The target is a DUF4314 domain-containing protein from Macrococcus.

Target sequence: MMNMNRKRIEELKSEYPAGTFIVLNEMKGEPQMFSGLRGTVSKVDDLGQIHVNWENNSTLALNVDEDDFDVIGGVY

Starting nanobody, numbered sequentially along the chain: QVQLQESGGGLVQAGGSLRLSCAASGSISSNNYTTWYRQAPGKQREWVATMNSDGKLSYASSVEGRFTLSRDNAKNTVYLQMNSLKPEDTAVYYCNLLQNGAEYWGQGTQVTVSS

The predicted pose of the binder on its target:
């Protein structure tokens, strides 16, 4: 697991505040984490992991460097 | 803009079948997610099933083995085949389309399963 610097972690906390809606595109090696799975961000922790309340009740966190996901209602 | 129209709901006895349709019109991306949700009176809306643009299908555990998603790309329509229906499947079923970061909802279609 990669240690992020503090500046990057603060950027992630600002970019993904609690209540952000997301959709998962891919989480490799996790068969229950399917493409199109929705969730709501609960927090970004001090290791830079994004904690999500997933609709399938998974407790897995997102890693921005390894997992593919999008913000719903984003500017892209 | 995108508009979604659900249809196919109705009253059915337990053990019966219904096929719901979600017809999409407007500017439909080839890269999208189509999701069925349902909401029973007094309950929170719950996830039922999702189809991604590659045709991968995922189902909530409560419906897996009984409900089947399919798509007719020529009609921009996603179907939810519901077999072996139970009274606890009674709800308004909503279609949701997610594309380009935006989501669109249909008006819902009522499914009522009598015992």
């Amino acid at each position: 697991m990669m240690n992020m610097n503090r500046k990057r972690i603060e950027e992630l906390k600002s970019e993904y505040p609690a209540g952000t809606f997301i959709v998962l595109n891919e989480m490799k090696g996790e068969p229950q984490m399917f493409s199109g799975l929705r969730g709501t961000v609960s927090k970004v922790d001090d290791l830079g992991q994004i904690h999500v309340n997933w609709e399938n009740n998974s407790t897995l966190a997102l890693n921005v460097d390894e997992d593919d996901f999008d913000v719903i209602g984003g500017v892209y | 803009q995108v508009q979604l129209q659900e249809s196919g709901g109705g009253l059915v006895q337990a053990g019966g079948s219904l096929r719901l349709s979600c017809a999409a019109s407007g500017s439909i991306s080839s890269n999208n997610y189509t999701t069925w949700y349902r909401q029973a009176p007094g309950k929170q809306r719950e996830w039922v099933a999702t189809m991604n643009s590659d045709g991968k299908l995922s189902y909530a555990s409560s419906v897996e083995g009984r409900f089947t998603l399919s798509r007719d790309n020529a009609k921009n329509t996603v179907y939810l085949q519901m077999n072996s229906l139970k009274p606890e499947d009674t709800a308004v079923y909503y279609c949701n389309l997610l594309q380009n970061g935006a989501e669109y909802w249909g008006q819902g279609t009522q499914v009522t399963v009598s015992s």

All structures and binding effects described here are computed, not measured.

## Mutant 1

In the nanobody, Thr34→Met + Glu103→Asp is expected to hurt binding relative to the starting design, the initial reference. Thr34 in CDR1 has no steady contact, whereas Glu103 in CDR3 forms a salt bridge with target Arg38 and lies against target Ile72. Aspartate keeps the charge but has less reach and less nonpolar surface. The mutant cannot be placed reliably on the target, so this explanation is tentative.

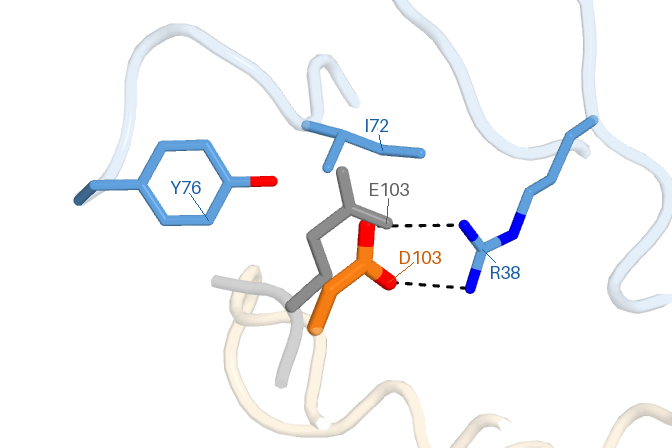
Glu103→Asp near target Arg38, Ile72 and Tyr76, with the old side chain gray, the new one orange and target residues blue. In every panel, a dashed line is a polar contact in that particular model; a bond that most other predictions lack is treated as absent in the text.

## Mutant 2

Tyr33→Arg + Asn52→Thr + Ser58→Asn is expected to hurt considerably. In the reference, CDR1 Tyr33 covers target Val23, Ser35 and Gly36 and hydrogen-bonds to Asn25 and Ser35. In CDR2, Asn52 also bonds to target Ser35, and Ser58 touches target Phe34. Flexible, charged arginine may substitute poorly for a flat ring, although no dependable complex emerges to show this.

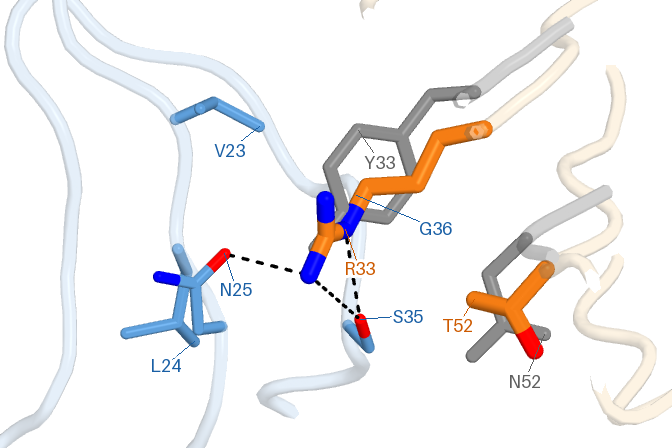
Tyr33→Arg and Asn52→Thr beside target Val23, Asn25, Ser35 and Gly36.

## Mutant 3

Asn52→Pro + Leu98→Phe should hurt substantially, by prediction, and leaves the binding geometry uncertain. Proline cannot reproduce the Asn52 hydrogen bond to target Ser35 and constrains the CDR2 backbone. Leu98 in CDR3 sits among target Val23, Arg38 and Ile72, where a rigid ring may fit less well than a branched chain.

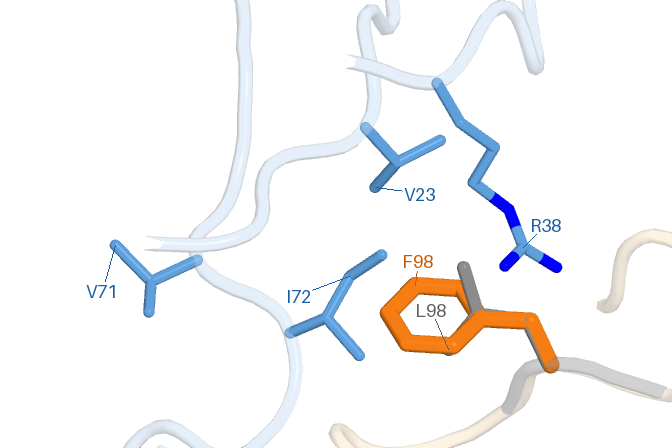
Leu98→Phe, superposed on the reference pose, among target Val23, Arg38 and Ile72.

## Mutant 4

With Tyr33→Phe + Thr35→Val + Gly101→Thr, the expected effect is a large loss. The nanobody gives up the hydroxyl of Tyr33, a hydrogen-bonding group, and that of CDR1 Thr35, which only grazes target Arg38. It also gains a side chain at CDR3 Gly101, whose backbone bonds to target Gly73. Without a trustworthy pose, the cause cannot be assigned.

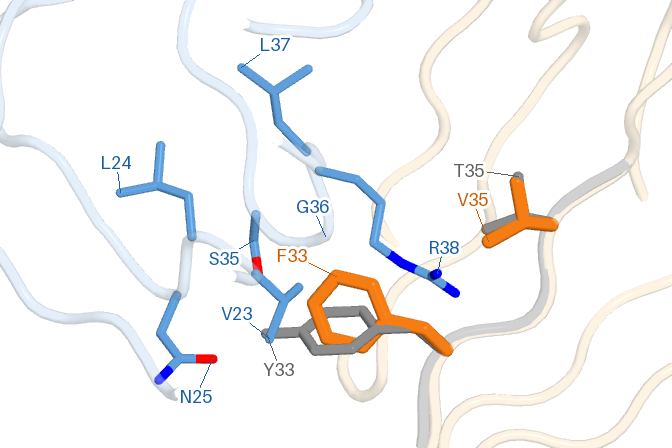
Tyr33→Phe and Thr35→Val, overlaid on the reference pose, near target Asn25, Ser35 and Arg38.

## Mutant 5

Ser58→Asn + Tyr104→Trp is expected to help, and this mutant becomes the reference. Asn58 meets target Phe34 as serine did, CDR3 position 104 has no steady contact before or after, and nanobody Asn52 loses its hydrogen bond to target Ser35. These contacts do not explain the gain. Since Asn58 also appeared in mutant 2, it is unlikely to have caused that loss by itself.

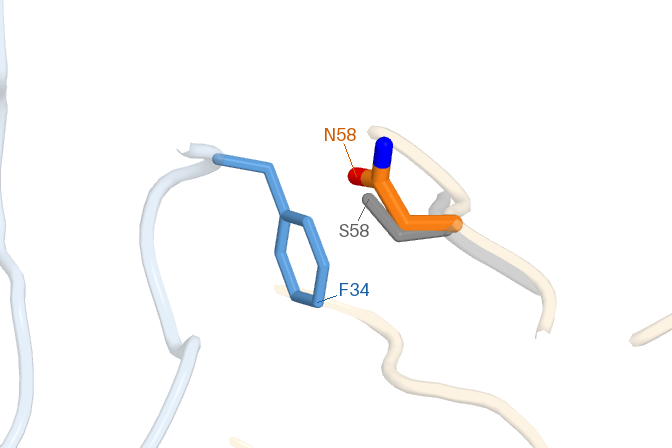
Ser58→Asn next to target Phe34.

## Mutant 6

Tyr33→Asn + Leu98→Phe is expected to hurt badly, with no well-defined complex. Asparagine can form hydrogen bonds but lacks the broad face that tyrosine lays over target Ser35 and Gly36. Phe98 may again fit poorly among target Val23, Arg38 and Ile72, though it has not been tested alone.

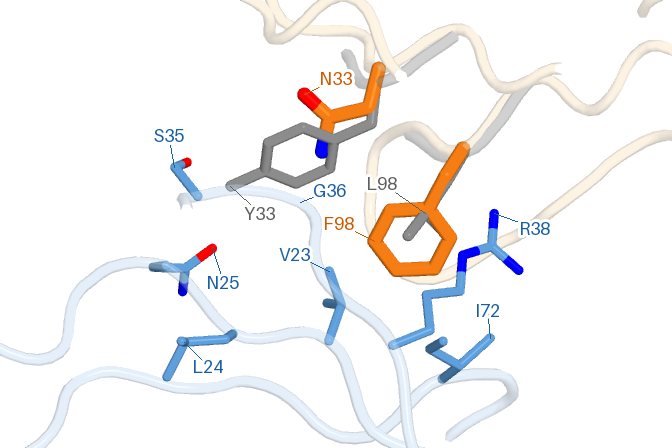
Tyr33→Asn and Leu98→Phe, placed on the reference pose, with target Val23, Ser35, Gly36, Arg38 and Ile72.

## Mutant 7

Gly101→Arg + Glu103→Pro is expected to leave binding essentially unchanged, so the reference stays. Arg101 retains the backbone bond to target Gly73 and adds contact with Asp70. Pro103 gives up the salt bridge but rests against target Ile72 and Gly74. Elsewhere, Tyr33 loses its bond to target Asn25, and CDR2 Thr50 its contact with target Gly36. Gains and losses may cancel, and the salt bridge appears replaceable.

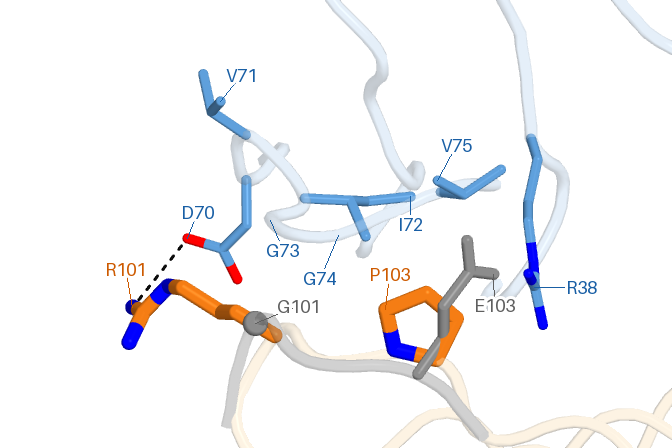
Gly101→Arg and Glu103→Pro alongside target Arg38, Asp70, Ile72, Gly73 and Gly74.

## Mutant 8

Asn52→His + Asn58→Phe + Asn96→Glu is expected to hurt severely. Rings replace Asn52, now only marginally touching target Ser35, and Asn58, beside target Phe34. In CDR3, Asn96 hydrogen-bonds to target Arg38. Glutamate could in principle pair with that arginine, but no reliable pose supports this; its length or the added CDR2 bulk may interfere.

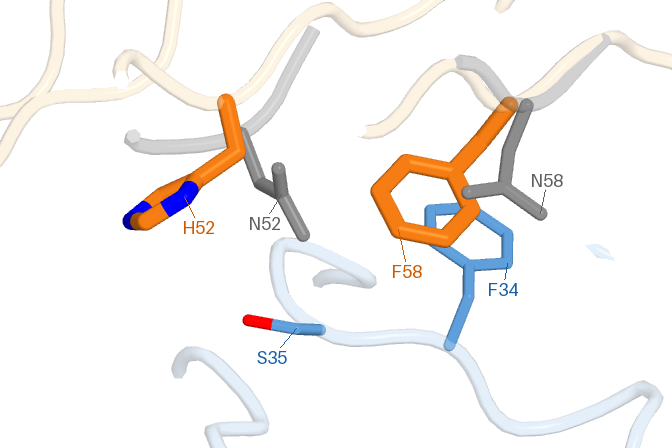
Asn58→Phe and Asn52→His, superposed on the reference pose, by target Phe34 and Ser35.

## Mutant 9

For Thr50→Trp + Asn58→Leu + Gly101→His, a steep drop in binding is expected, and the mutant's placement is unresolved. Nanobody Thr50 lies against target Phe34 and Gly36, so tryptophan may crowd this spot, as may Leu58 beside the same Phe34. Size at position 101 is a weaker suspect, because arginine there preserved the backbone bond to target Gly73.

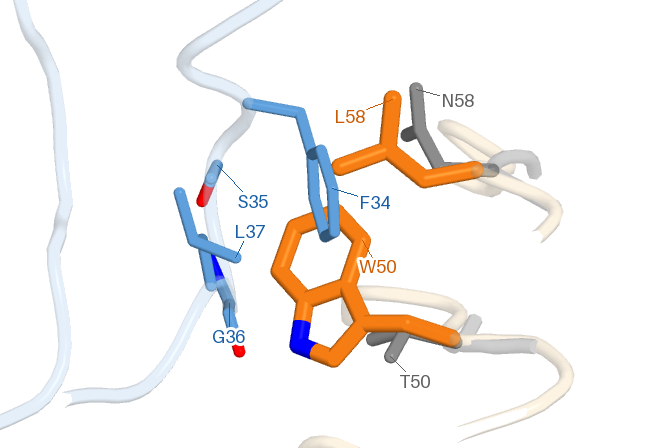
Thr50→Trp and Asn58→Leu, overlaid on the reference pose, against target Phe34, Ser35 and Gly36.

## Mutant 10

Asn52→Pro + Asn96→Leu is expected to hurt greatly, giving no credible binding arrangement. Leucine resembles asparagine in size but cannot accept the hydrogen bond from target Arg38. Little direct contact is at stake at nanobody position 52, although proline could distort CDR2.

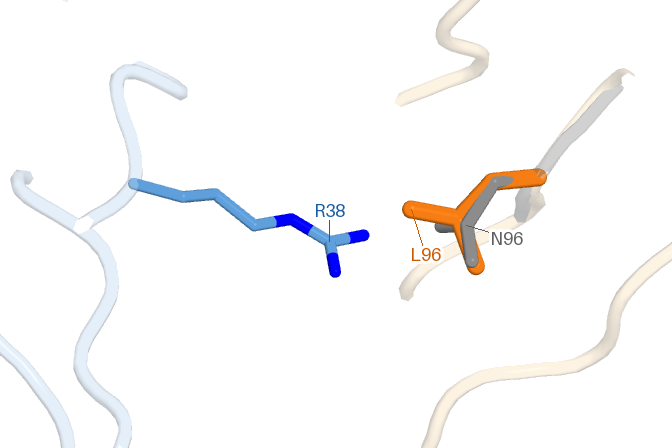
Asn96→Leu, placed on the reference pose, facing target Arg38.

## Mutant 11

Asn58→Phe + Asn96→Lys is also expected to hurt heavily. Lysine puts a positive charge where asparagine bonded to target Arg38, and Phe58 adds bulk beside target Phe34. The pose is uncertain and the effects are inseparable, but the results with glutamate, leucine and lysine together suggest a preference for a short, neutral, polar residue at nanobody position 96.

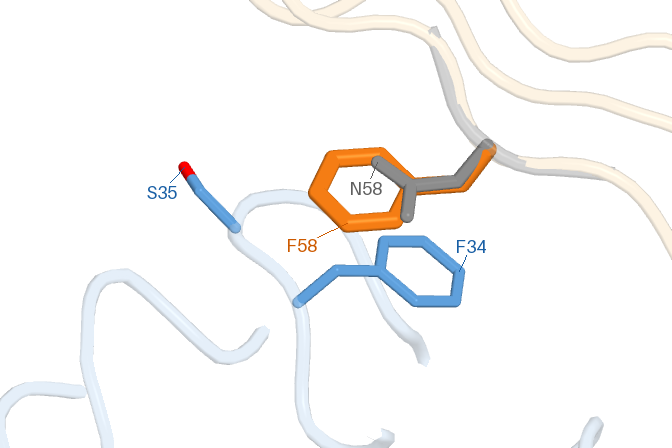
Asn58→Phe, superposed on the reference pose, near target Phe34 and Ser35.

## Mutant 12

Gly101→Thr + Ala102→Val is expected to help, and both replacements enter the reference. Thr101 keeps the backbone bond to target Gly73 and adds contact with Asp70. Val102 reaches target Tyr76, where alanine had no steady partner. Nanobody Glu103 now touches target Val75 and forms backbone bonds with Gly74 and Tyr76. Beta-branched residues favor extended backbones, which may help CDR3 pair with the target's C-terminal segment.

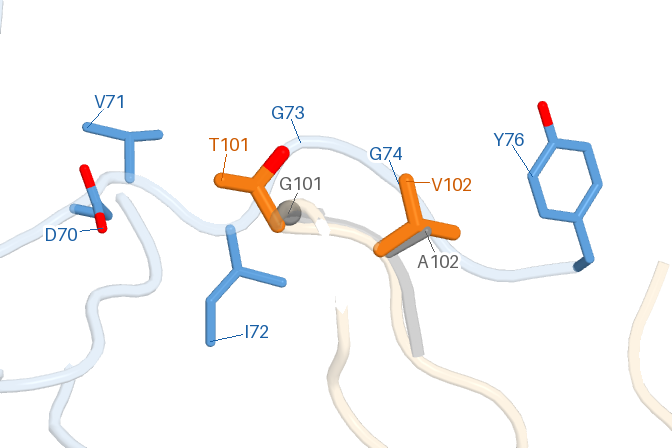
Gly101→Thr and Ala102→Val along target Asp70, Gly73, Gly74 and Tyr76.

## Mutant 13

Tyr33→Lys + Asn58→Gly is expected to hurt markedly, and no convincing complex forms in the prediction. Lysine removes the ring over target Ser35 and Gly36, while glycine removes the side chain beside target Phe34. As with arginine and asparagine, loss of the aromatic face at nanobody position 33 is a plausible contributor.

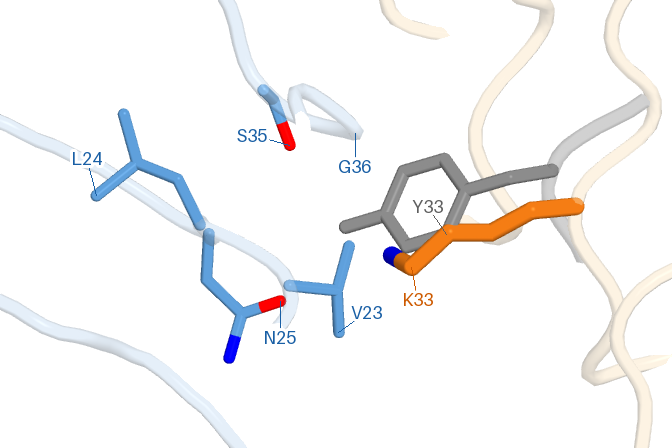
Tyr33→Lys near target Val23, Asn25, Ser35 and Gly36.

## Mutant 14

Thr50→Asp + Val102→Ile + Glu103→Asp is expected to hurt sharply. Asp50 brings a charge against target Phe34 and Gly36, where shedding water would be costly. Ile102 is a modest enlargement next to target Tyr76, and Asp103 shortens the side chain that met target Arg38, Ile72 and Val75. Either aspartate could be responsible, but the pose is too doubtful to say.

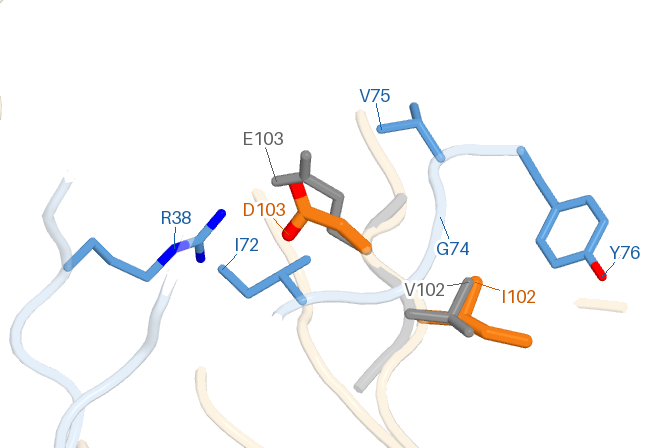
Glu103→Asp and Val102→Ile, overlaid on the reference pose, with target Arg38, Ile72, Val75 and Tyr76.

## Mutant 15

Asn52→Gln + Leu98→Tyr is expected to hurt, despite some new contacts. Gln52 meets target Ser35 more fully. Tyr98 still touches target Val23 and Ile72 and gains a hydrogen bond to Asp70, but no longer contacts Arg38. Meanwhile, Tyr33 loses its bond to target Ser35, and Thr101 its contact with target Asp70. The new interactions seem to displace existing ones, consistent with a poor fit for rings at position 98.

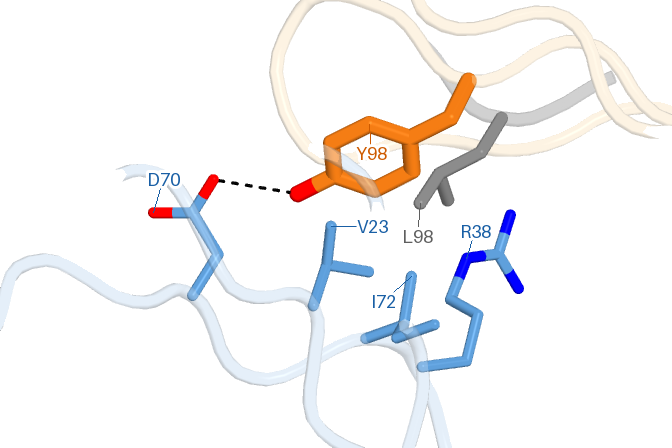
Leu98→Tyr among target Val23, Arg38, Asp70 and Ile72.

## Mutant 16

Tyr33→Phe + Leu57→Lys + Glu103→Phe is expected to help, and all three are carried forward. Phe33 still covers target Ser35 and Gly36, without tyrosine's hydrogen bonds or its contact with target Val23. CDR2 position 57 has no steady contact in either form.

Phe103 trades the salt bridge for contacts with target Phe21, Ile72, Gly73 and Gly74, and its backbone bonds shift to Gly73 and Val75. Thr101 gains contact with target Ile72, and framework Trp105 takes over target Tyr76 from Val102 and Trp104. Burial of this nonpolar patch probably contributes to the gain, though no replacement is isolated.

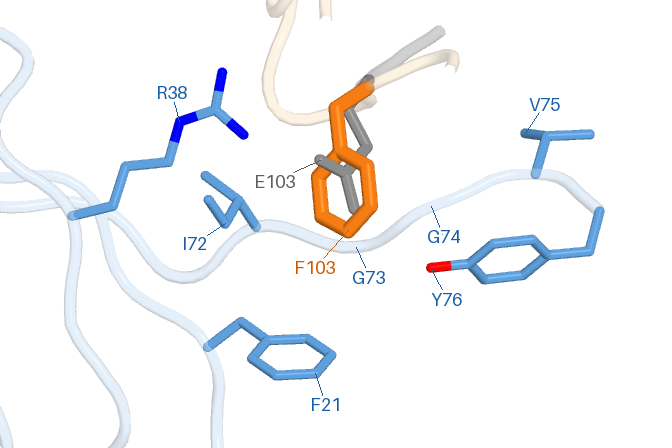
Glu103→Phe beside target Phe21, Arg38, Ile72, Gly73 and Val75.

## Mutant 17

Asn58→Thr + Phe103→Ala is expected to hurt considerably. Thr58 maintains contact with target Phe34. Ala103, however, only brushes target Arg38, Gly73, Val75 and Tyr76, losing both the nonpolar contacts and the backbone bonds of phenylalanine. Thr101 also parts from target Ile72. This pattern suggests that the ring helps anchor CDR3, and the reference is retained.

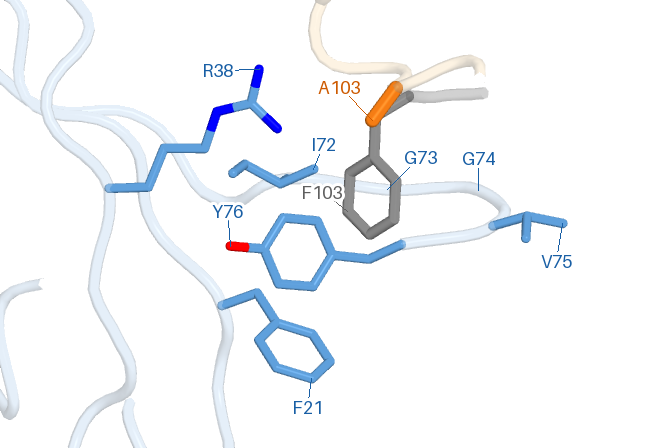
Phe103→Ala near target Phe21, Ile72, Gly73 and Val75.

## Design implications

Mutant 16 is the best design overall, with a confidently modelled interface and a large predicted improvement over the start. It carries Tyr33→Phe + Leu57→Lys + Ser58→Asn + Gly101→Thr + Ala102→Val + Glu103→Phe + Tyr104→Trp.

Final sequence: QVQLQESGGGLVQAGGSLRLSCAASGSISSNNFTTWYRQAPGKQREWVATMNSDGKKNYASSVEGRFTLSRDNAKNTVYLQMNSLKPEDTAVYYCNLLQNTVFWWGQGTQVTVSS

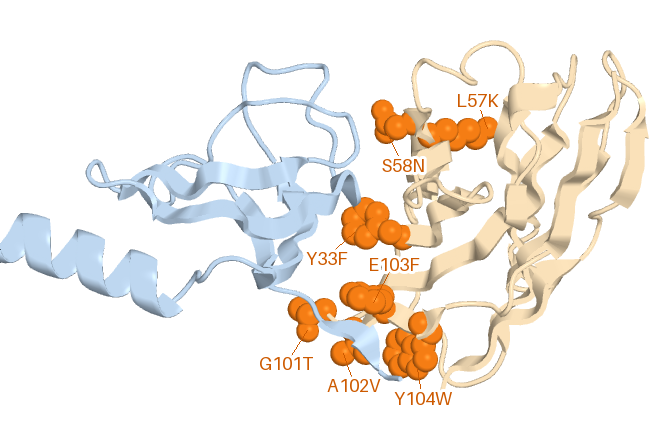
The final complex, with the target pale blue, the nanobody pale orange and side chains that differ from the start as orange spheres.

The predictions favor a CDR3 that pairs backbone to backbone with target Gly73 and Val75. Beta-branched nanobody residues suit positions 101 and 102, with Thr101 against target Asp70 and Ile72 and Val102 against target Val75. A nonpolar ring at 103 covers target Phe21 and Ile72, while Trp105 contacts and hydrogen-bonds to target Tyr76. Around target Arg38, the favored residues are a neutral hydrogen-bond partner, Asn96, and an aliphatic one, Leu98.

Across target Phe34, Ser35 and Gly36, the predictions favor an aromatic ring at nanobody position 33, with the hydroxyl dispensable, and small polar residues at 50 and 58. Framework Tyr37 bonds to target Glu55, and Trp47 lies against target Phe34, Glu55 and Asn56; neither was varied.

The nanobody changes that the predictions disfavor are nonaromatic residues at 33, bulk or charge at 50, proline at 52, large hydrophobic residues at 58, replacement of Asn96, rings at 98, and aspartate or alanine at 103. Every mutant combines replacements, so each of these preferences remains an inference.